# Nanobody variants against CusR

The target is the DNA-binding transcriptional activator CusR, from Pseudomonadota.

Target sequence: MTRGATRITLTSKEFTLLEFFLRHQGEVLPRSLIASQVWDMNFDSDTNAIDVAVKRLRAKIDNDFEPKLIQTVRGVGYMLEVPDGR

Starting nanobody, numbered sequentially along the chain: QVQLVESGGGSVQAGGSLRLSCAASGKTSSIKRVGWFRQAPGKEREGVAALLVRYGFIYYADSVKGRFTVSLDNAKNTVYLQMNSLKPEDTALYYCAAVPRYPEGYMEPAGYDYWGQGTQVTVSA

The two are predicted to dock like this:
């Protein structure tokens, strides 16, 4: 487990976002759903903030590690999945 | 069916250090998140830190960030809380807690299923 040997400190928002993904592992989550569940935003809010938050989370947990946990589903949103079941 | 036992508490002067241990037994492979909590006299139990066990992701309460460090020894099924630069306001009964899921409330007692008995930390001025 390459990530498990490296302790990574998350902010409150990053931790909440990551746990939301983990709760829904394998499920494609639309950007509007992420916004409403993690930020308490209504679905009319600008969801570009979600893309920024996911980018920040990836920088901490994915960019330097394999396999990547967070996948982009173009036109829809994001999904967390561990490809080999780790 | 997880049992947690804290140890390492004690008395120390302000500025000192202590390391708490949380030894887990039973179905330890099921644990997804471990939390450290503390309860000062007359106050509610509050979250100190949360660890996602598989990945090593950690959140710290603002009041302890930079002073406390969480670590895990998988071979011993033990989570540690290294507490540096201790202050009198850190005086509390410290608990570890575990949950085999990712429920909301990673810094809330309700977000955890299993609890240790607690270990006392006393920081004198």
């Amino acid at each position: 487990m390459t990530r498990g040997a490296t302790r990574i400190t998350l902010t409150s928002k990053e931790f909440t976002l990551l746990e939301f993904f983990l709760r829904h592992q394998g499920e494609v989550l639309p950007r509007s759903l992420i916004a409403s569940q993690v930020w308490d935003m209504n679905f009319d809010s600008d969801t570009n903030a979600i893309d920024v938050a996911v980018k920040r989370l990836r920088a901490k947990i994915d960019n330097d590690f394999e396999p990547k946990l967070i996948q982009t589903v173009r036109g829809v949103g994001y999904m967390l999945e561990v490809p080999d079941g780790r | 069916q997880v049992q947690l036992v804290e140890s390492g508490g004690g008395s120390v002067q302000a500025g000192g250090s202590l390391r708490l241990s949380c030894a887990a037994s039973g179905k330890t492979s099921s644990i997804k998140r471990v939390g450290w909590f503390r309860q000062a006299p007359g106050k509610e139990r509050e979250g100190v830190a949360a660890l996602l066990v598989r990945y090593g992701f950690i959140y710290y309460a603002d009041s302890v960030k930079g002073r406390f460090t969480v670590s895990l020894d998988n071979a011993k099924n033990t989570v540690y809380l290294q507490m540096n630069s201790l202050k009198p306001e850190d005086t509390a009964l410290y608990y570890c807690a575990a949950v085999p899921r990712y429920p909301e409330g990673y810094m809330e007692p309700a977000g955890y299923d299993y609890w240790g008995q607690g270990t006392q930390v006393t920081v004198s001025a």

Every structure and binding effect described here was computed rather than measured.

## The CDR loops and the target's Phe15

The first variant combined p.Gly56His with p.Tyr106His and was predicted to bind more tightly than the starting design. In CDR2, His56 kept glycine's backbone hydrogen bond to the target's Ile8, while adding a bond to the Gly4 backbone and contact with Arg7. In CDR3, His106 still met the target's Ser12 and Phe15, though it lost tyrosine's bond to the Ser12 backbone. The added reach at position 56 may have helped, but neither swap was tested alone. This variant became the baseline.

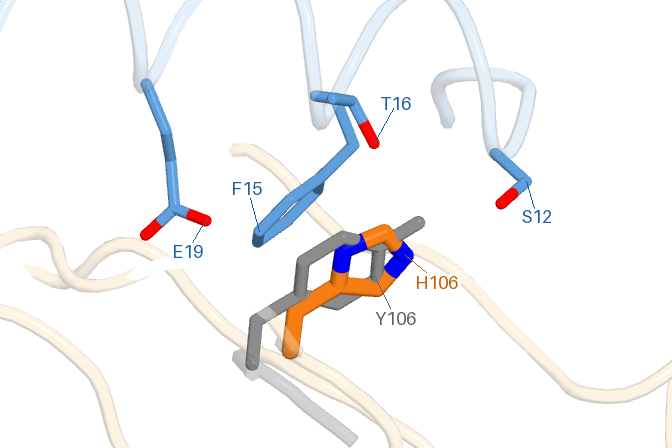
The p.Tyr106His swap beside the target's Ser12, Phe15, Thr16 and Glu19, with the old side chain gray, the new one orange and target residues blue. Throughout, dashed lines are the polar contacts of just the one model drawn; the text goes by what most predictions agree on, which may be fewer bonds.

After p.Arg33Met and p.Ala50Ile, the nanobody was expected to bind far more loosely than the baseline. Both positions still touched the target's Phe15, but neutral methionine could not replace the salt bridge from CDR1's Arg33 to the target's Glu19. The binder's Leu52 and Tyr102 also lost contact with Glu19. The missing charge was a plausible cause, though Ile50 may have contributed. Neither swap was kept.

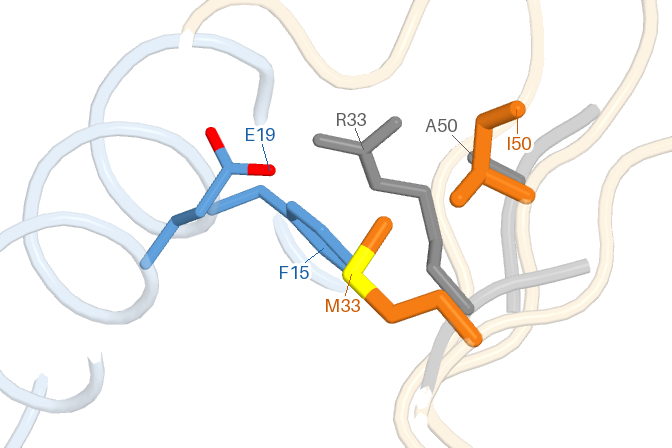
The p.Arg33Met and p.Ala50Ile swaps with the target's Phe15 and Glu19.

## The CDR2 turn and CDR1

The calculation for p.Tyr55Pro gave much weaker binding, so the baseline stood. Tyr55 had rested against the target's Arg3 and Leu69, whereas proline only grazed Met1. Next door, the binder's His56 lost its backbone bond to the target's Ile8. Proline restricts the backbone, so it probably distorted the turn as well as removing an aromatic surface.

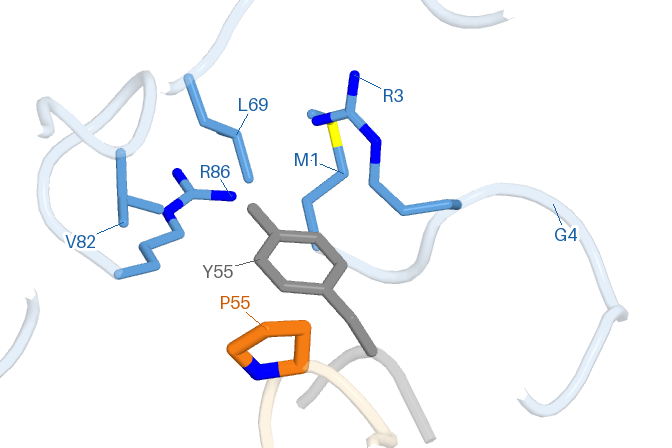
The p.Tyr55Pro swap with the target's Met1, Arg3, Gly4, Leu69, Val82 and Arg86.

According to the model, p.Arg33Ser likely diminished binding sharply, and it was dropped. Arginine had lain against the target's Phe15 while pairing with Glu19. The variant could not be placed reliably on the target, leaving its contacts unknown, but a short, uncharged serine would be ill suited to either job.

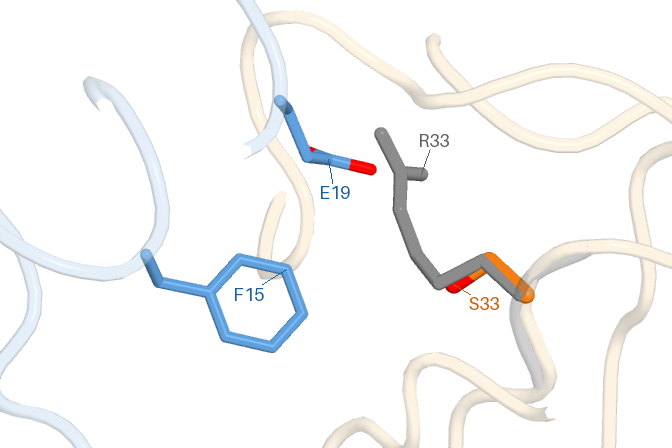
The p.Arg33Ser variant laid onto the baseline's pose, with the target's Phe15 and Glu19.

With p.Leu51Phe and p.Arg54Phe in place, predicted binding fell steeply. Leu51 had only brushed the target's Phe15, and Arg54 had sat near the like-charged Arg86, so neither looked essential. Yet no dependable complex emerged, and the old contacts did not explain why. The baseline was unchanged.

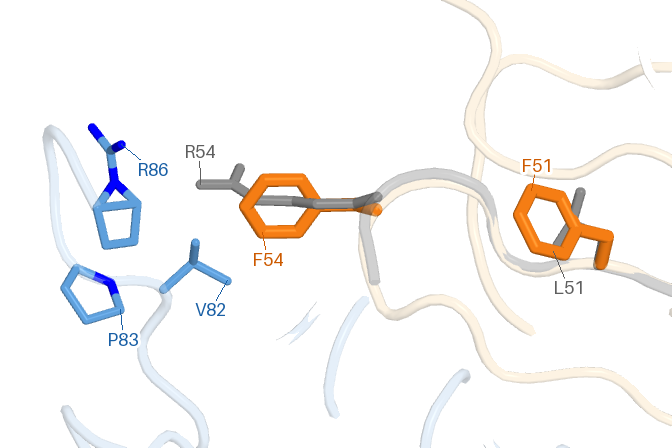
The p.Arg54Phe and p.Leu51Phe variant laid onto the baseline's pose, with the target's Val82, Pro83 and Arg86.

Next came p.Tyr55Phe with p.Tyr59Leu, which gave a looser predicted binder than the baseline. Without the hydroxyl, the ring at position 55 left the target's Arg3, stayed on Leu69 and reached Leu22 and Val82. Leu59 met the target's Thr11, Ser12 and Phe15, just as tyrosine had. These contacts offered no clear reason for the decline, and the pair was set aside.

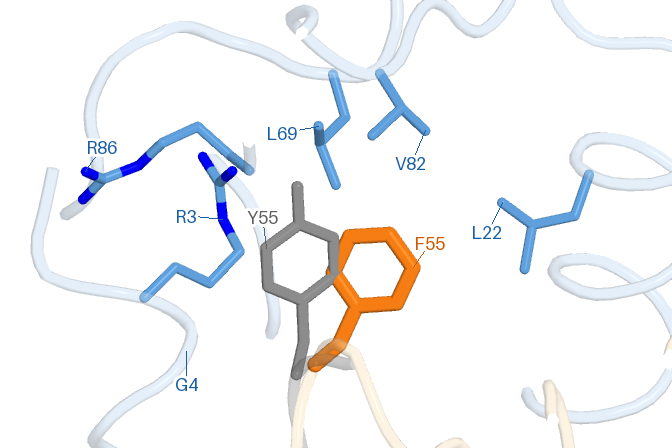
The p.Tyr55Phe swap with the target's Arg3, Gly4, Leu22, Leu69, Val82 and Arg86.

## The strand edge and the faces beside it

After p.Ile58Trp, the binder was predicted to hold the target much more loosely, so Ile58 stayed. Tryptophan preserved the backbone bonds to the target's Ile8 and Leu10 and the contact with Arg7. However, the binder's Tyr55 lost the target's Arg3, and His56 lost Arg7. Isoleucine's compact, branched shape suits a strand, and the bulky indole may have displaced its neighbors.

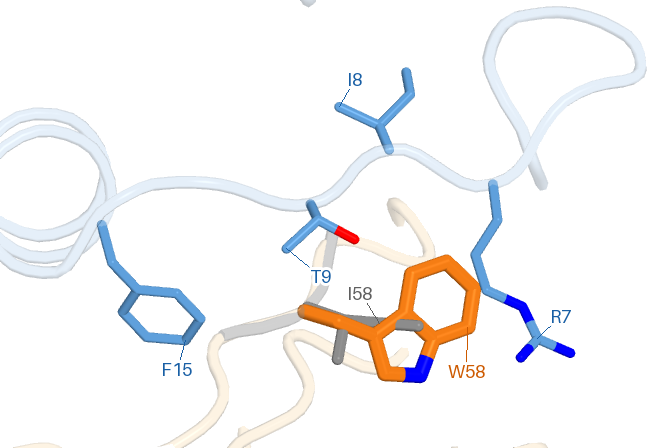
The p.Ile58Trp swap with the target's Arg7, Ile8, Thr9 and Phe15.

Computed for p.Ala50Phe with p.Tyr55Asn, binding was far weaker, and both were discarded. Ala50 had sat against the target's Phe15, and Tyr55 against Arg3 and Leu69. The model found no trustworthy arrangement for the variant. Crowding at position 50 or loss of the ring at 55 could have been responsible.

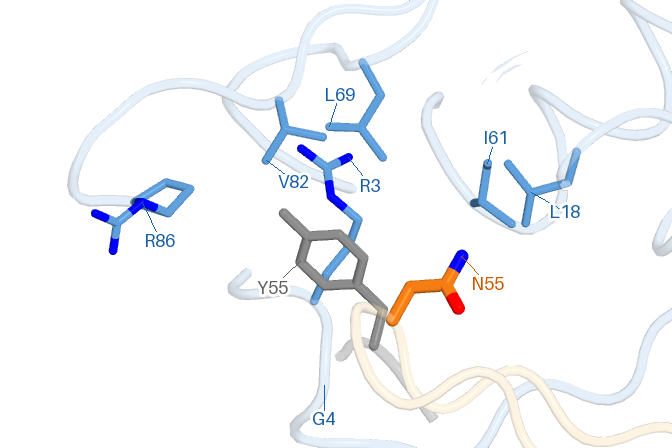
The p.Tyr55Asn swap, with the variant laid onto the baseline's pose, near the target's Arg3, Gly4, Leu18, Ile61, Leu69, Val82 and Arg86.

The model indicated that p.Arg33Leu likely diminished binding greatly, so it too was left behind. Leucine kept the contact with the target's Phe15 but gave up the Glu19 salt bridge, and the binder's Leu52 and Tyr102 again withdrew from Glu19. New contacts elsewhere did not compensate. Alongside the methionine and serine variants, this single swap suggested that position 33 needed arginine's charge as well as its nonpolar stem.

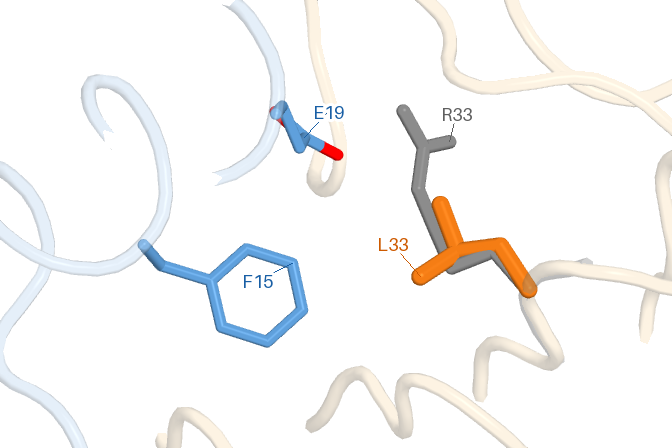
The p.Arg33Leu swap with the target's Phe15 and Glu19.

With p.Phe57Trp in place, predicted binding rose. Phenylalanine had occupied a hydrophobic patch formed by the target's Ile8, Leu10, Leu18 and Ile61. Tryptophan gave up Leu10, kept the others and reached Leu69, probably covering the patch more effectively. The binder's Arg54 also no longer sat close to the target's Arg86, which may have eased repulsion. This variant became the baseline.

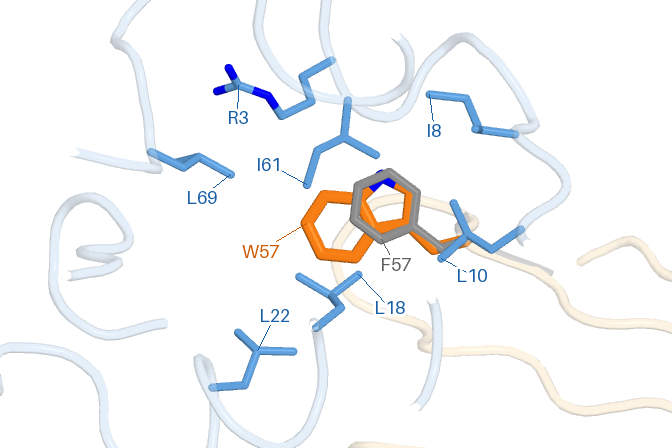
The p.Phe57Trp swap with the target's Arg3, Ile8, Leu10, Leu18, Leu22, Ile61 and Leu69.

The following variant carried p.Tyr59Val and p.Glu104Pro and was predicted to be a tighter binder than that baseline. Val59 let go of the target's Thr11 and Ser12 but kept Phe15. Pro104 settled against the target's Arg23, which glutamate had scarcely reached. Hydrogen bonds also appeared from the binder's His106 to the target's Glu19, and from Tyr102 to the Arg86 backbone. Proline may have steadied CDR3, though the swaps' contributions could not be separated. Both joined the baseline.

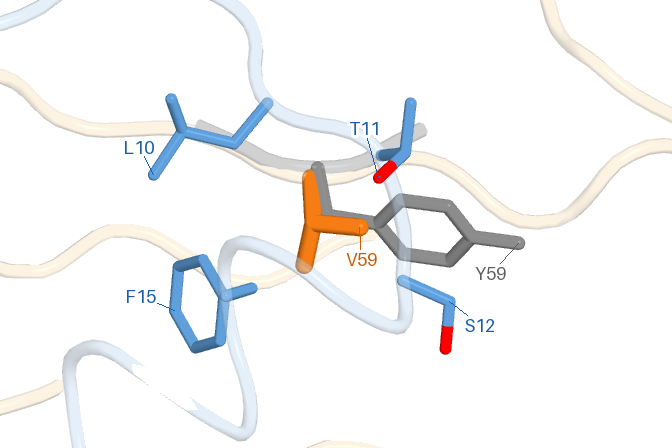
The p.Tyr59Val swap with the target's Leu10, Thr11, Ser12 and Phe15.

After the reversions p.Trp57Phe and p.Val59Tyr, the nanobody was predicted to bind more loosely. Phe57 traded the target's Leu69 for Leu10, and Tyr59 regained Thr11 and Ser12, while the binder's Tyr102 lost its bond to the target's Arg86. Because Pro104 remained, the comparison favored Trp57 and Val59 as a pair without isolating valine. The baseline kept both.

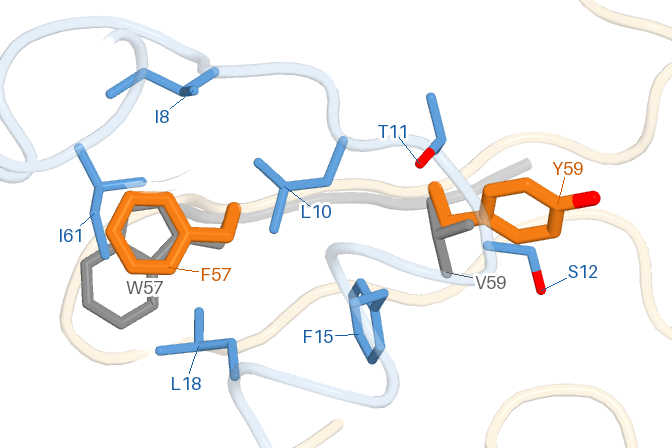
The p.Trp57Phe and p.Val59Tyr swaps with the target's Ile8, Leu10, Thr11, Ser12, Phe15, Leu18 and Ile61.

## The helix face and the paired strand

For p.Leu52Phe with p.Tyr102Arg, the calculation gave far weaker binding and no credible placement on the target. Leu52 had fitted among the target's Phe15, Leu18 and Glu19. Tyr102 had lain against Leu22 and Arg23, with hydrogen bonds to Arg23 and Arg86. A larger ring might have crowded the helix, or the new arginine might have been repelled by the target's own. Neither swap went forward.

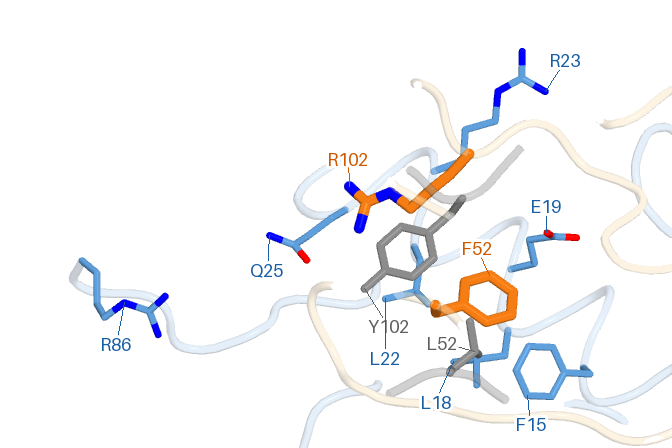
The p.Tyr102Arg and p.Leu52Phe swaps with the target's Phe15, Leu18, Glu19, Leu22, Arg23, Gln25 and Arg86.

By the model's account, p.Arg33Tyr with p.Ile58Glu likely diminished binding severely. Glu58 kept the strand pairing and added a salt bridge to the target's Arg7 and a hydrogen bond to Thr9. Tyr33, however, touched Phe15 without bridging to Glu19, and the binder's Ala50 and Leu52 lost contacts on that helix. The pair was rejected. The result matched the other Arg33 replacements, leaving the value of Glu58 alone unknown.

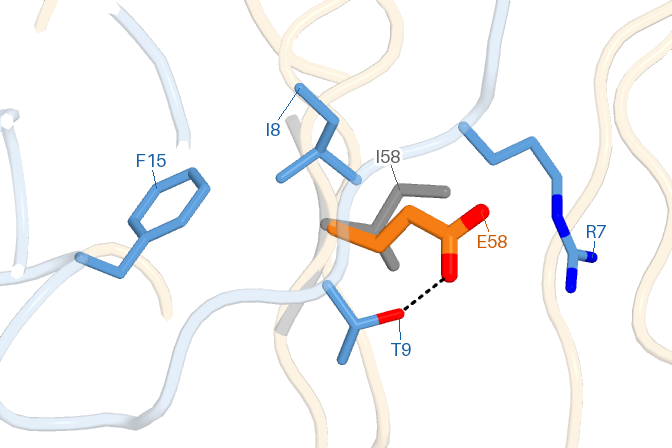
The p.Ile58Glu swap with the target's Arg7, Ile8, Thr9 and Phe15.

With p.Pro104Tyr and p.His106Arg in place, modelled binding dropped a long way, and the baseline held. Pro104 had leaned on the target's Arg23, while His106 had touched Phe15 and bonded to Glu19. Although arginine could in principle pair with that glutamate, the variant's position was too uncertain to read. Either larger side chain may have disturbed CDR3.

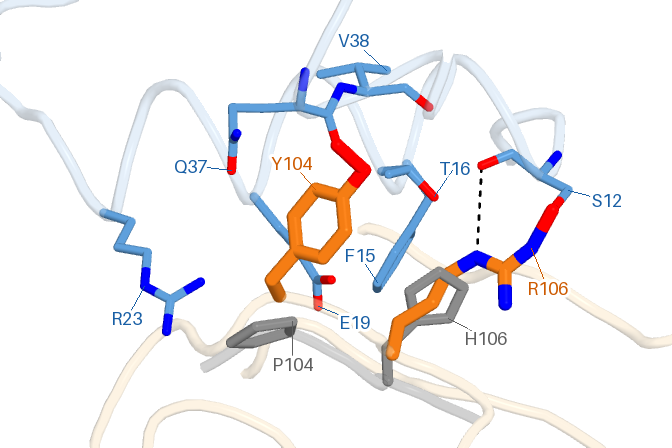
The p.His106Arg and p.Pro104Tyr variant laid onto the baseline's pose, with the target's Ser12, Phe15, Thr16, Glu19, Arg23, Gln37 and Val38.

The combination of p.Ile58Phe and p.Tyr102Thr gave a much looser predicted binder and was not adopted. Phe58 retained isoleucine's contacts on the target's strand. Thr102 kept the backbone bond to the target's Arg23 and touched Glu19, but no longer lay against Leu22 and Arg23 or bonded to Arg86. Losing that ring could have been costly, as could aromatic bulk at position 58.

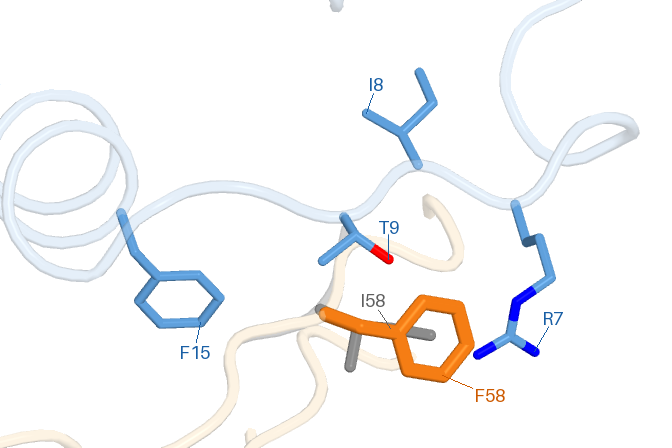
The p.Ile58Phe swap with the target's Arg7, Ile8, Thr9 and Phe15.

## The whole interface

The best design carried p.Gly56His, p.Phe57Trp, p.Tyr59Val, p.Glu104Pro and p.Tyr106His. It was predicted to bind far better than the starting nanobody, with a confidently modelled interface.

Final sequence: QVQLVESGGGSVQAGGSLRLSCAASGKTSSIKRVGWFRQAPGKEREGVAALLVRYHWIVYADSVKGRFTVSLDNAKNTVYLQMNSLKPEDTALYYCAAVPRYPPGHMEPAGYDYWGQGTQVTVSA

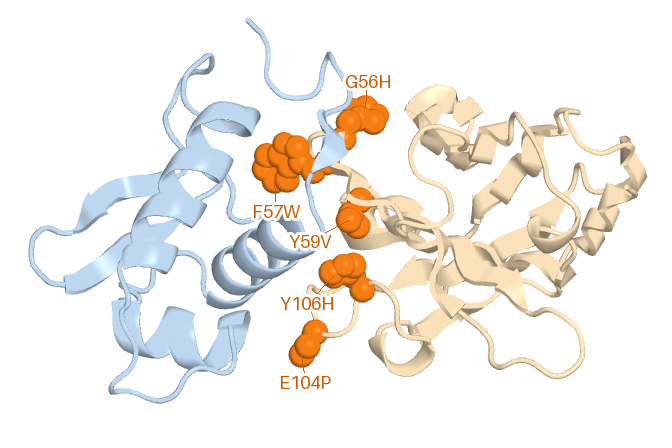
The final complex, with the target pale blue, the binder pale orange and side chains that differ from the start shown as orange spheres.

The predictions favored a binder that paired with the target's strand while gripping the neighboring helix. His56 and Ile58 supplied backbone bonds to the target's Ile8 and Leu10. A large aromatic at 57, preferably tryptophan, covered the target's Ile8, Leu18, Ile61 and Leu69, with Tyr55 alongside. On the helix, the clearest preference was for the long, positive Arg33 opposite the target's Glu19.

Evidence for the other positions came from paired swaps. It favored compact nonpolar residues at 50, 52 and 59 around the target's Phe15, a histidine at 106 able to bond to Glu19, and Tyr102 and Pro104 against Arg23. The predictions argued most directly against removing the charge at 33, putting proline at 55 or placing a bulky tryptophan at 58.